Mutating a minibinder against a phage VRR-NUC domain protein

The target, from a VRR-NUC domain-containing protein of an uncultured Caudovirales phage: MHQFIHVRVPVGKRLPMTVSEKIFQDQVIKVARMQQWLVFHASPSSPRPGVWRSDGNGFPDLVLVSTSVPSRGVIFCELKTAEGKLSAEQEKYARCLINAGIEYHLWRPRDLDAIAARLGRQAKIQ

The starting minibinder, 65 residues in four helices: MEETKEEREERERSALARFLKAIANGDSKKAAELMRTKDGADAMMAGRSMDPEEFIAYIREYLSQ

The target site has a hydrophobic floor of strand residues L38, F40, V63, V65, V74 and F76. Beside it lie a target helix bearing K92, Y93, C96 and L97, and loops bearing R48, N57, F59, P70 and I102. Nothing here is measured in a lab: all structures are predicted, and each outcome is judged from the computed quality of the interface. Every candidate mutates the parent, meaning the best binder so far.

1. Q: What does D51L/F55Y do, in binder helix 4 and the loop before it?
A: The modelled interface deteriorates sharply. In the parent, binder D51 only grazes target Y93, while binder F55 rests against target Y93, C96 and L97. The candidate has no reliable placement, so contacts cannot show whether the lost charge, the added hydroxyl or both are responsible.

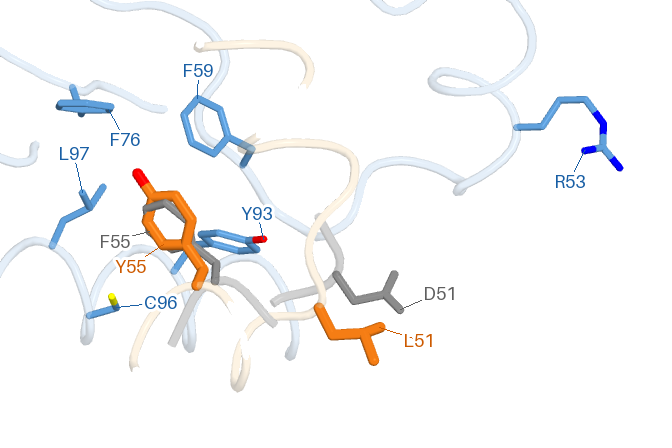
D51L/F55Y near target Y93, C96 and L97, with old side chains gray, new ones orange and target residues blue. Only one of the repeated predictions is pictured each time, with dashes for its possible hydrogen bonds; the text counts only contacts that most of the models share.

2. Q: How does S28T, in helix 2, fare?
A: It improves the modelled interface and becomes the parent. Like serine, threonine touches target P70 and hydrogen bonds to its backbone, but it also packs against target S66 and G73. The extra methyl group probably fills space while the hydroxyl keeps its role.

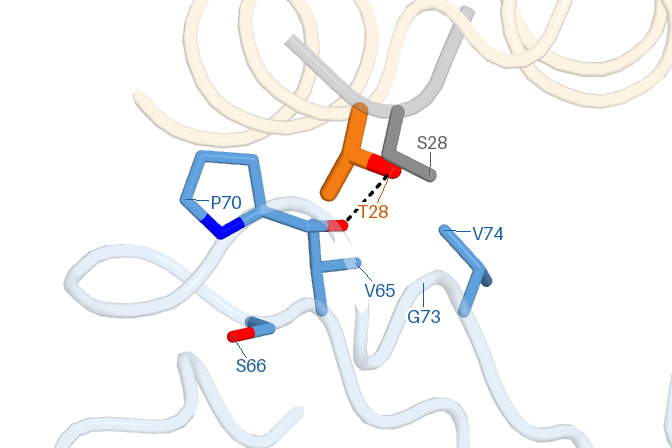
S28T beside target S66, P70 and G73.

3. Q: What follows when E53D shortens an acidic side chain in helix 4?
A: The modelled interface holds about steady, and the parent stays. Either acid forms a salt bridge with target K92, so length seems to matter little here. Elsewhere, binder M45 loses contact with target P47.

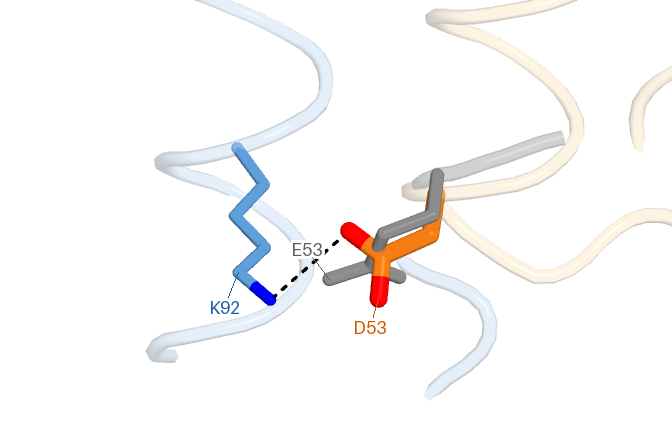
E53D with target K92.

4. Q: What about R36F/D51S, in helix 2 and the loop before helix 4?
A: A large deterioration of the modelled interface follows. In the parent, binder R36 lies against target L38, and binder D51 brushes target Y93. With both charges removed, the binder cannot be placed with confidence, and neither mutation can be singled out.

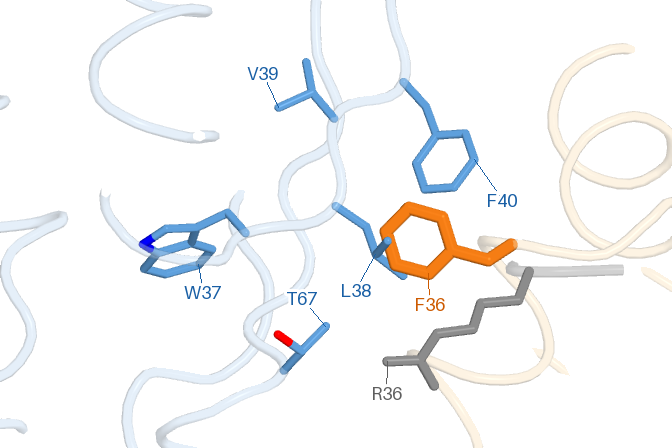
R36F near target L38 and F40, with the candidate laid onto the parent's pose.

5. Q: What is the effect of R48M, in binder helix 3?
A: The modelled interface improves, and the mutation is carried forward. Methionine retains arginine's packing against target A42 and F59 and the backbone hydrogen bond to target N57. It gives up a backbone bond to target S54 but reaches target F40. A flexible, uncharged side chain plausibly suits this largely aromatic patch better.

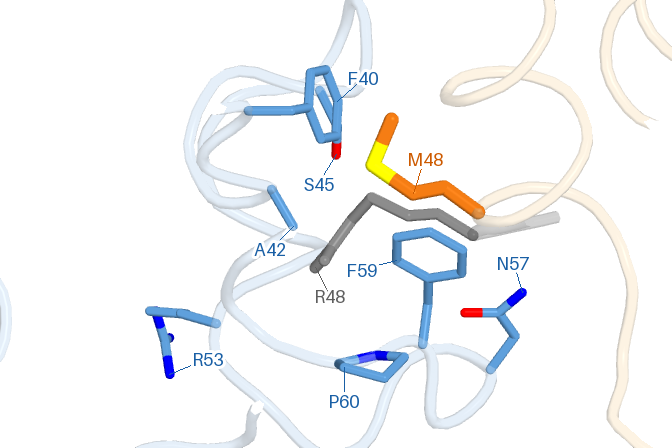
Binder R48M among target F40, A42, N57 and F59.

6. Q: A32L/I56A enlarges a residue in helix 2 and trims one in helix 4. What happens?
A: The pair improves the modelled interface, and both mutations enter the parent. Binder A32 only skims target L38, V65 and T67, whereas leucine packs against them. Binder position 56 still touches target C96, although binder T28 loses target S66 and binder M35 loses target V65. Better filling by leucine is a reasonable explanation, but the pair does not isolate it.

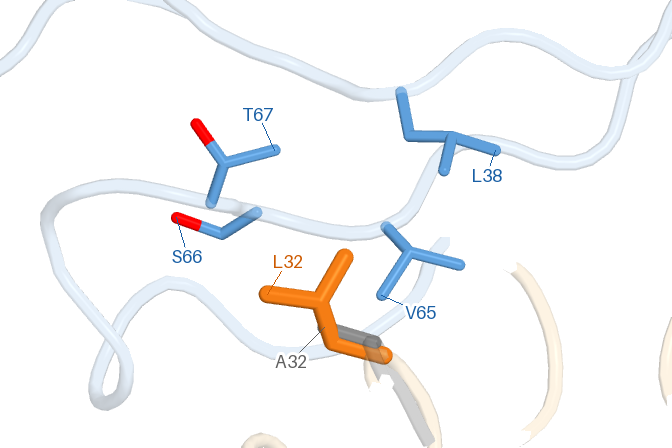
A32L against target L38, V65 and T67.

7. Q: How does the binder respond to M48K, in helix 3?
A: Its modelled interface deteriorates greatly. Lysine keeps the contacts with target A42, F59 and N57 but misses target F40. Binder M35 also parts from target L38, and binder P52 from target N57. Together with the arginine result, this suggests that the patch prefers a nonpolar side chain to a positive one.

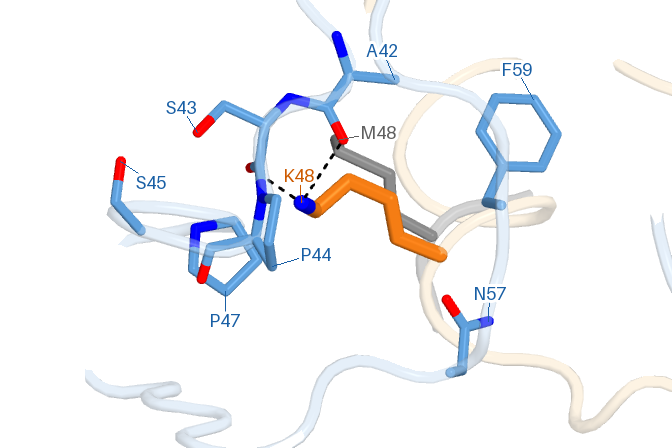
M48K near target A42, N57 and F59.

8. Q: What comes of L32M/I59V, in helices 2 and 4?
A: The modelled interface deteriorates markedly. Methionine at binder position 32 loses target V65, and the shorter valine at 59 trades target C96 and A100 for I102. The whole binder shifts: despite some new contacts, its F19 leaves target V63 and F76, and its I23 also leaves target F76. Even conservative mutations can apparently unseat packing elsewhere.

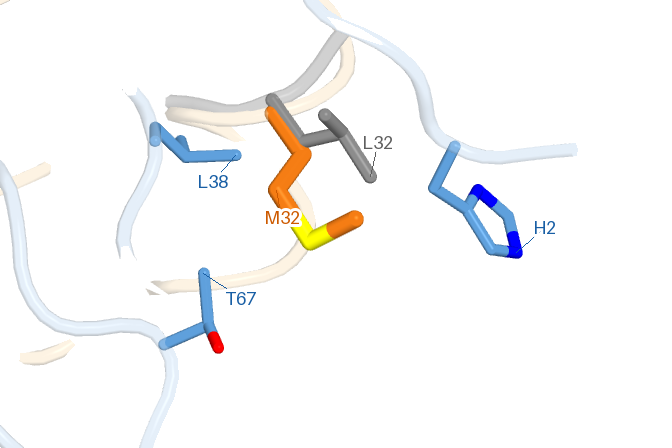
L32M near target L38 and T67, with the parent laid onto the candidate's pose.

9. Q: I23A/F55W trims a residue in helix 1 and enlarges one in helix 4. What is the result?
A: The modelled interface improves, making this the parent. Tryptophan preserves the packing against target Y93, C96 and L97 and adds a hydrogen bond to that tyrosine. Binder A23 holds only target V74, but binder L20 takes over target F76 and I102, and binder F19 gains target V74. Binder P52 loses target N57 and E89. The benefit may come from the new bond, the repacked helix 1, or both.

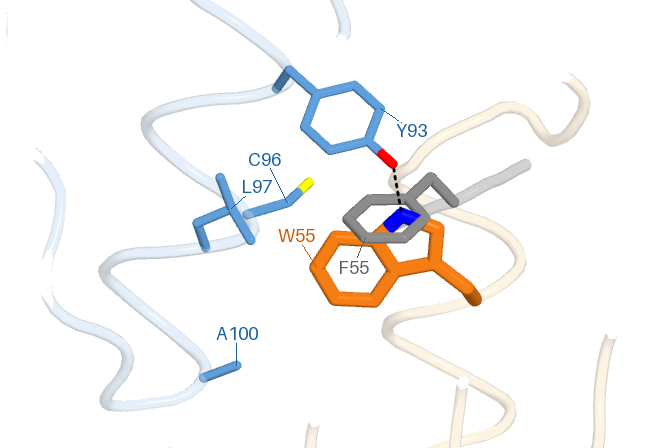
F55W beside target Y93, C96 and L97.

10. Q: What does E12L/S49T do, in helices 1 and 3?
A: It leaves the modelled interface essentially unchanged and is not kept. Leucine removes the salt bridge from binder E12 to target R48 and finds no lasting partner. Binder position 49 makes only glancing contact as serine or threonine. The salt bridge therefore looks dispensable, at least in this pairing.

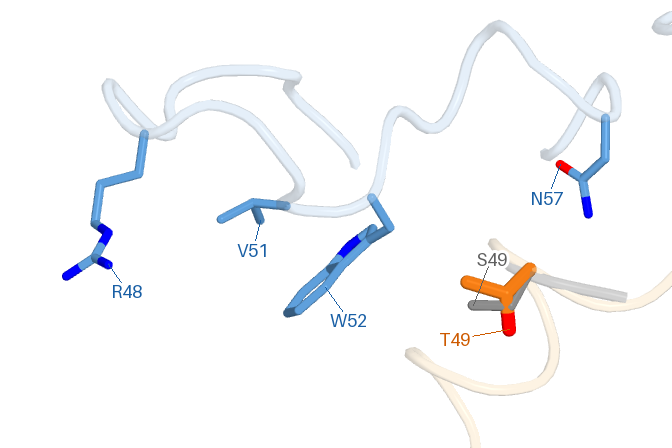
S49T near target R48, V51 and N57.

11. Q: And R8L/G47A, in the same helices?
A: Here the modelled interface deteriorates steeply. Leucine removes a positive charge close to target R48, but also most of the packing there. Binder G47 makes backbone hydrogen bonds to target N57 and Y93; alanine loses the latter and meets target F59. Among other rearrangements, binder D51 loses its salt bridge to target K92. The added methyl may obstruct a close backbone approach, though R8L could contribute.

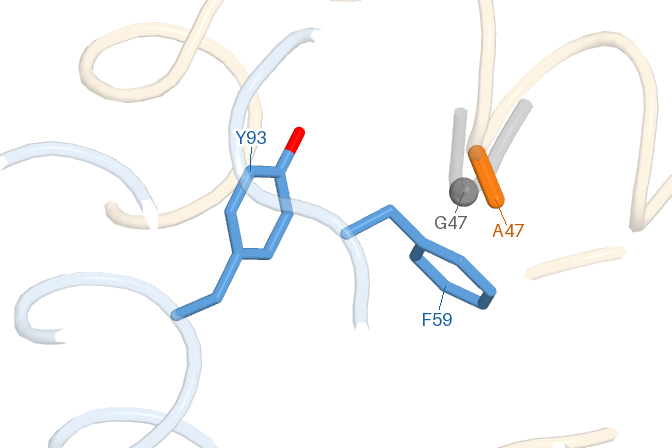
G47A with target F59 and Y93.

12. Q: How does A24L, in helix 1, compare with the parent?
A: The modelled interface is about level, so alanine stays. Leucine packs against target G101 and I102, which alanine scarcely reaches. The contacts do not explain why this added packing brings no gain.

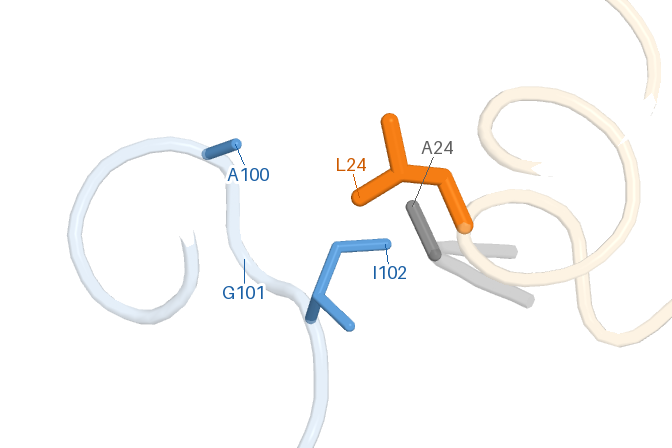
A24L beside target A100, G101 and I102.

13. Q: What happens with A24S/M48V, in helices 1 and 3?
A: The modelled interface deteriorates. Serine gains a hydrogen bond to the backbone of target A100 and packs against target I102. Valine keeps target F59 and N57 but exchanges target F40 and A42 for W52. This short, branched side chain may lack methionine's reach, although a cost from serine cannot be excluded.

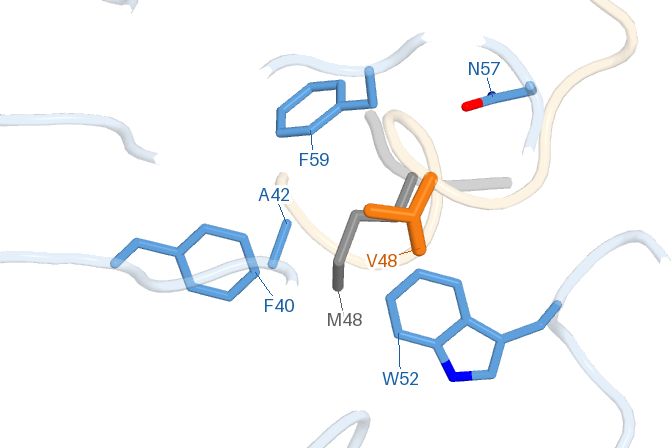
M48V among target F40, A42, W52 and F59.

14. Q: What does L32M, in helix 2, do on its own?
A: Little changes in the modelled interface, and leucine is retained. Methionine keeps target T67 but loses target L38 and V65, and binder M35 also loses target L38. This tolerance points toward I59V, or the combination, as the trouble in candidate 8, though the parent differs.

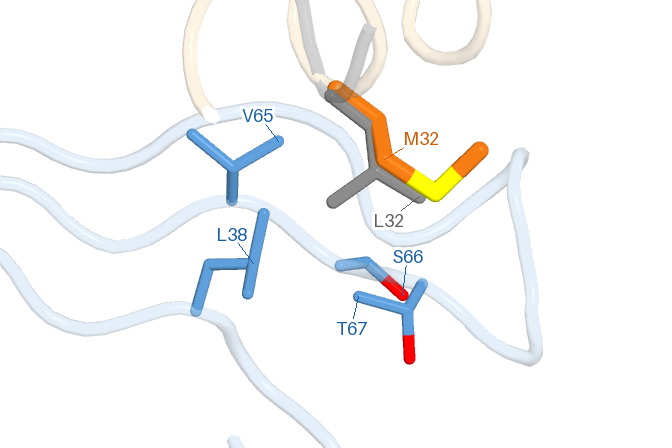
L32M with target L38, V65 and T67.

15. Q: How does A24Y/G47I, adding bulk to helices 1 and 3, turn out?
A: The modelled interface deteriorates severely. In the parent, binder A24 sits lightly by target A100, G101 and I102, and the backbone of binder G47 bonds to target N57 and Y93. The candidate yields no trustworthy pose to compare. Crowding at binder position 47 would fit candidate 11 too, but neither candidate changes the glycine alone.

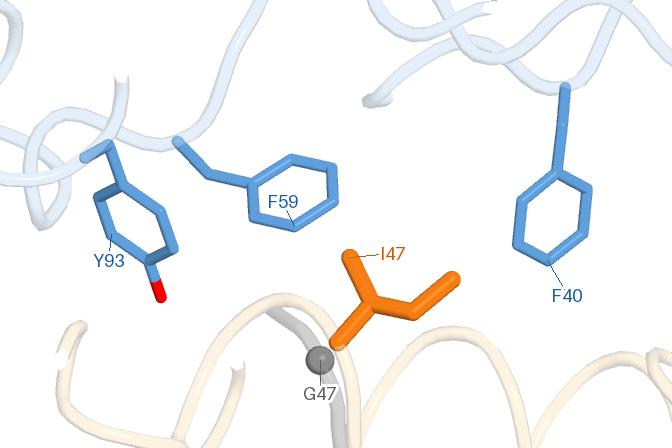
G47I near target F40, F59 and Y93.

16. Q: What is the effect of D51W, in the loop before helix 4?
A: It makes the modelled interface deteriorate. Tryptophan gives up aspartate's salt bridge to target K92 and lies against target S54 and N57. Binder E53 picks up the bridge, and binder P52 trades target C96 for E89. These replacements apparently fail to compensate for the aspartate, whose loss may also contribute in candidates 1 and 4.

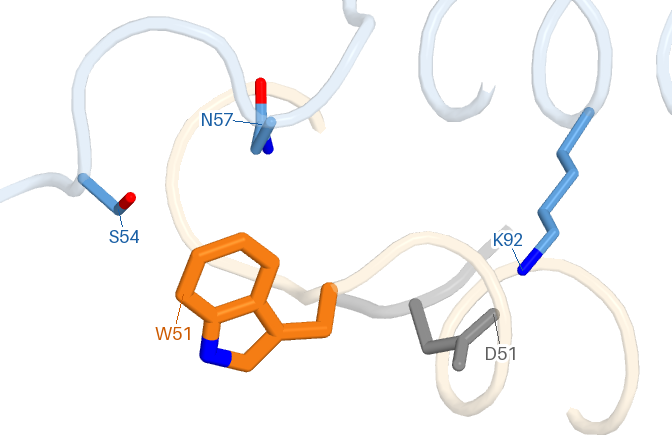
D51W with target S54, N57 and K92.

17. Q: What follows from M44Y, in helix 3?
A: The modelled interface deteriorates by a wide margin. Binder M44 packs against target F40 and V63; tyrosine loses the valine and hydrogen bonds to the backbone of target S43. Binder M48 also loses target F40, and binder M35 loses target L38. The rigid ring probably disrupts packing that a flexible methionine allows.

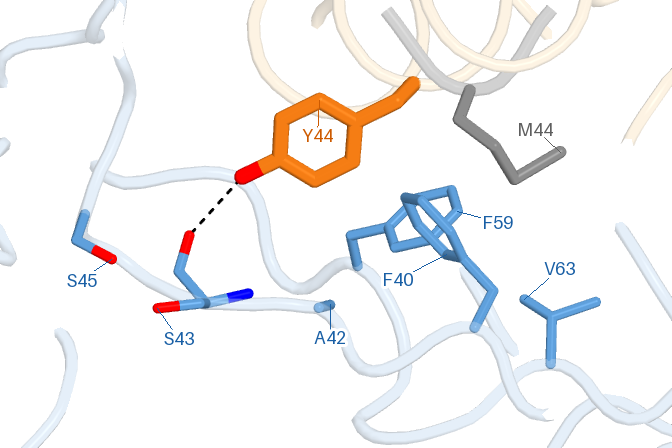
M44Y among target F40, S43 and V63.

The best design is candidate 9, which carries I23A/S28T/A32L/R48M/F55W/I56A relative to the start. Its modelled interface is greatly improved over the starting one and is predicted with confidence.

Its sequence: MEETKEEREERERSALARFLKAAANGDTKKALELMRTKDGADAMMAGMSMDPEEWAAYIREYLSQ

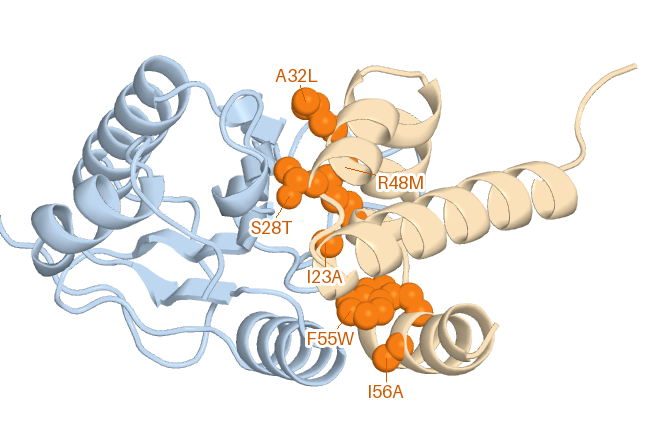
The final complex, with the target pale blue, the binder pale orange and side chains that differ from the start as orange spheres.

The predictions favor a binder that covers the target's strands with nonpolar side chains, here binder F19, L20, A23, L32, M35 and M44. Binder position 48 does best with a long, uncharged methionine reaching target F40, A42 and F59. Threonine at binder position 28 combines packing with a hydrogen bond at target P70. Tryptophan at 55, favored together with alanine at 23, does the same at target Y93. The predictions also support keeping binder G47 for its backbone bonds and binder D51 for its charge near target K92.

They disfavor a positive charge at binder position 48, tyrosine at 44 and tryptophan at 51. Larger residues at 47 and valine at 48 or 59 are also suspect, though only from paired mutations. Leucine at 24, methionine at 32 and aspartate at 53 are tolerated but offer no predicted gain.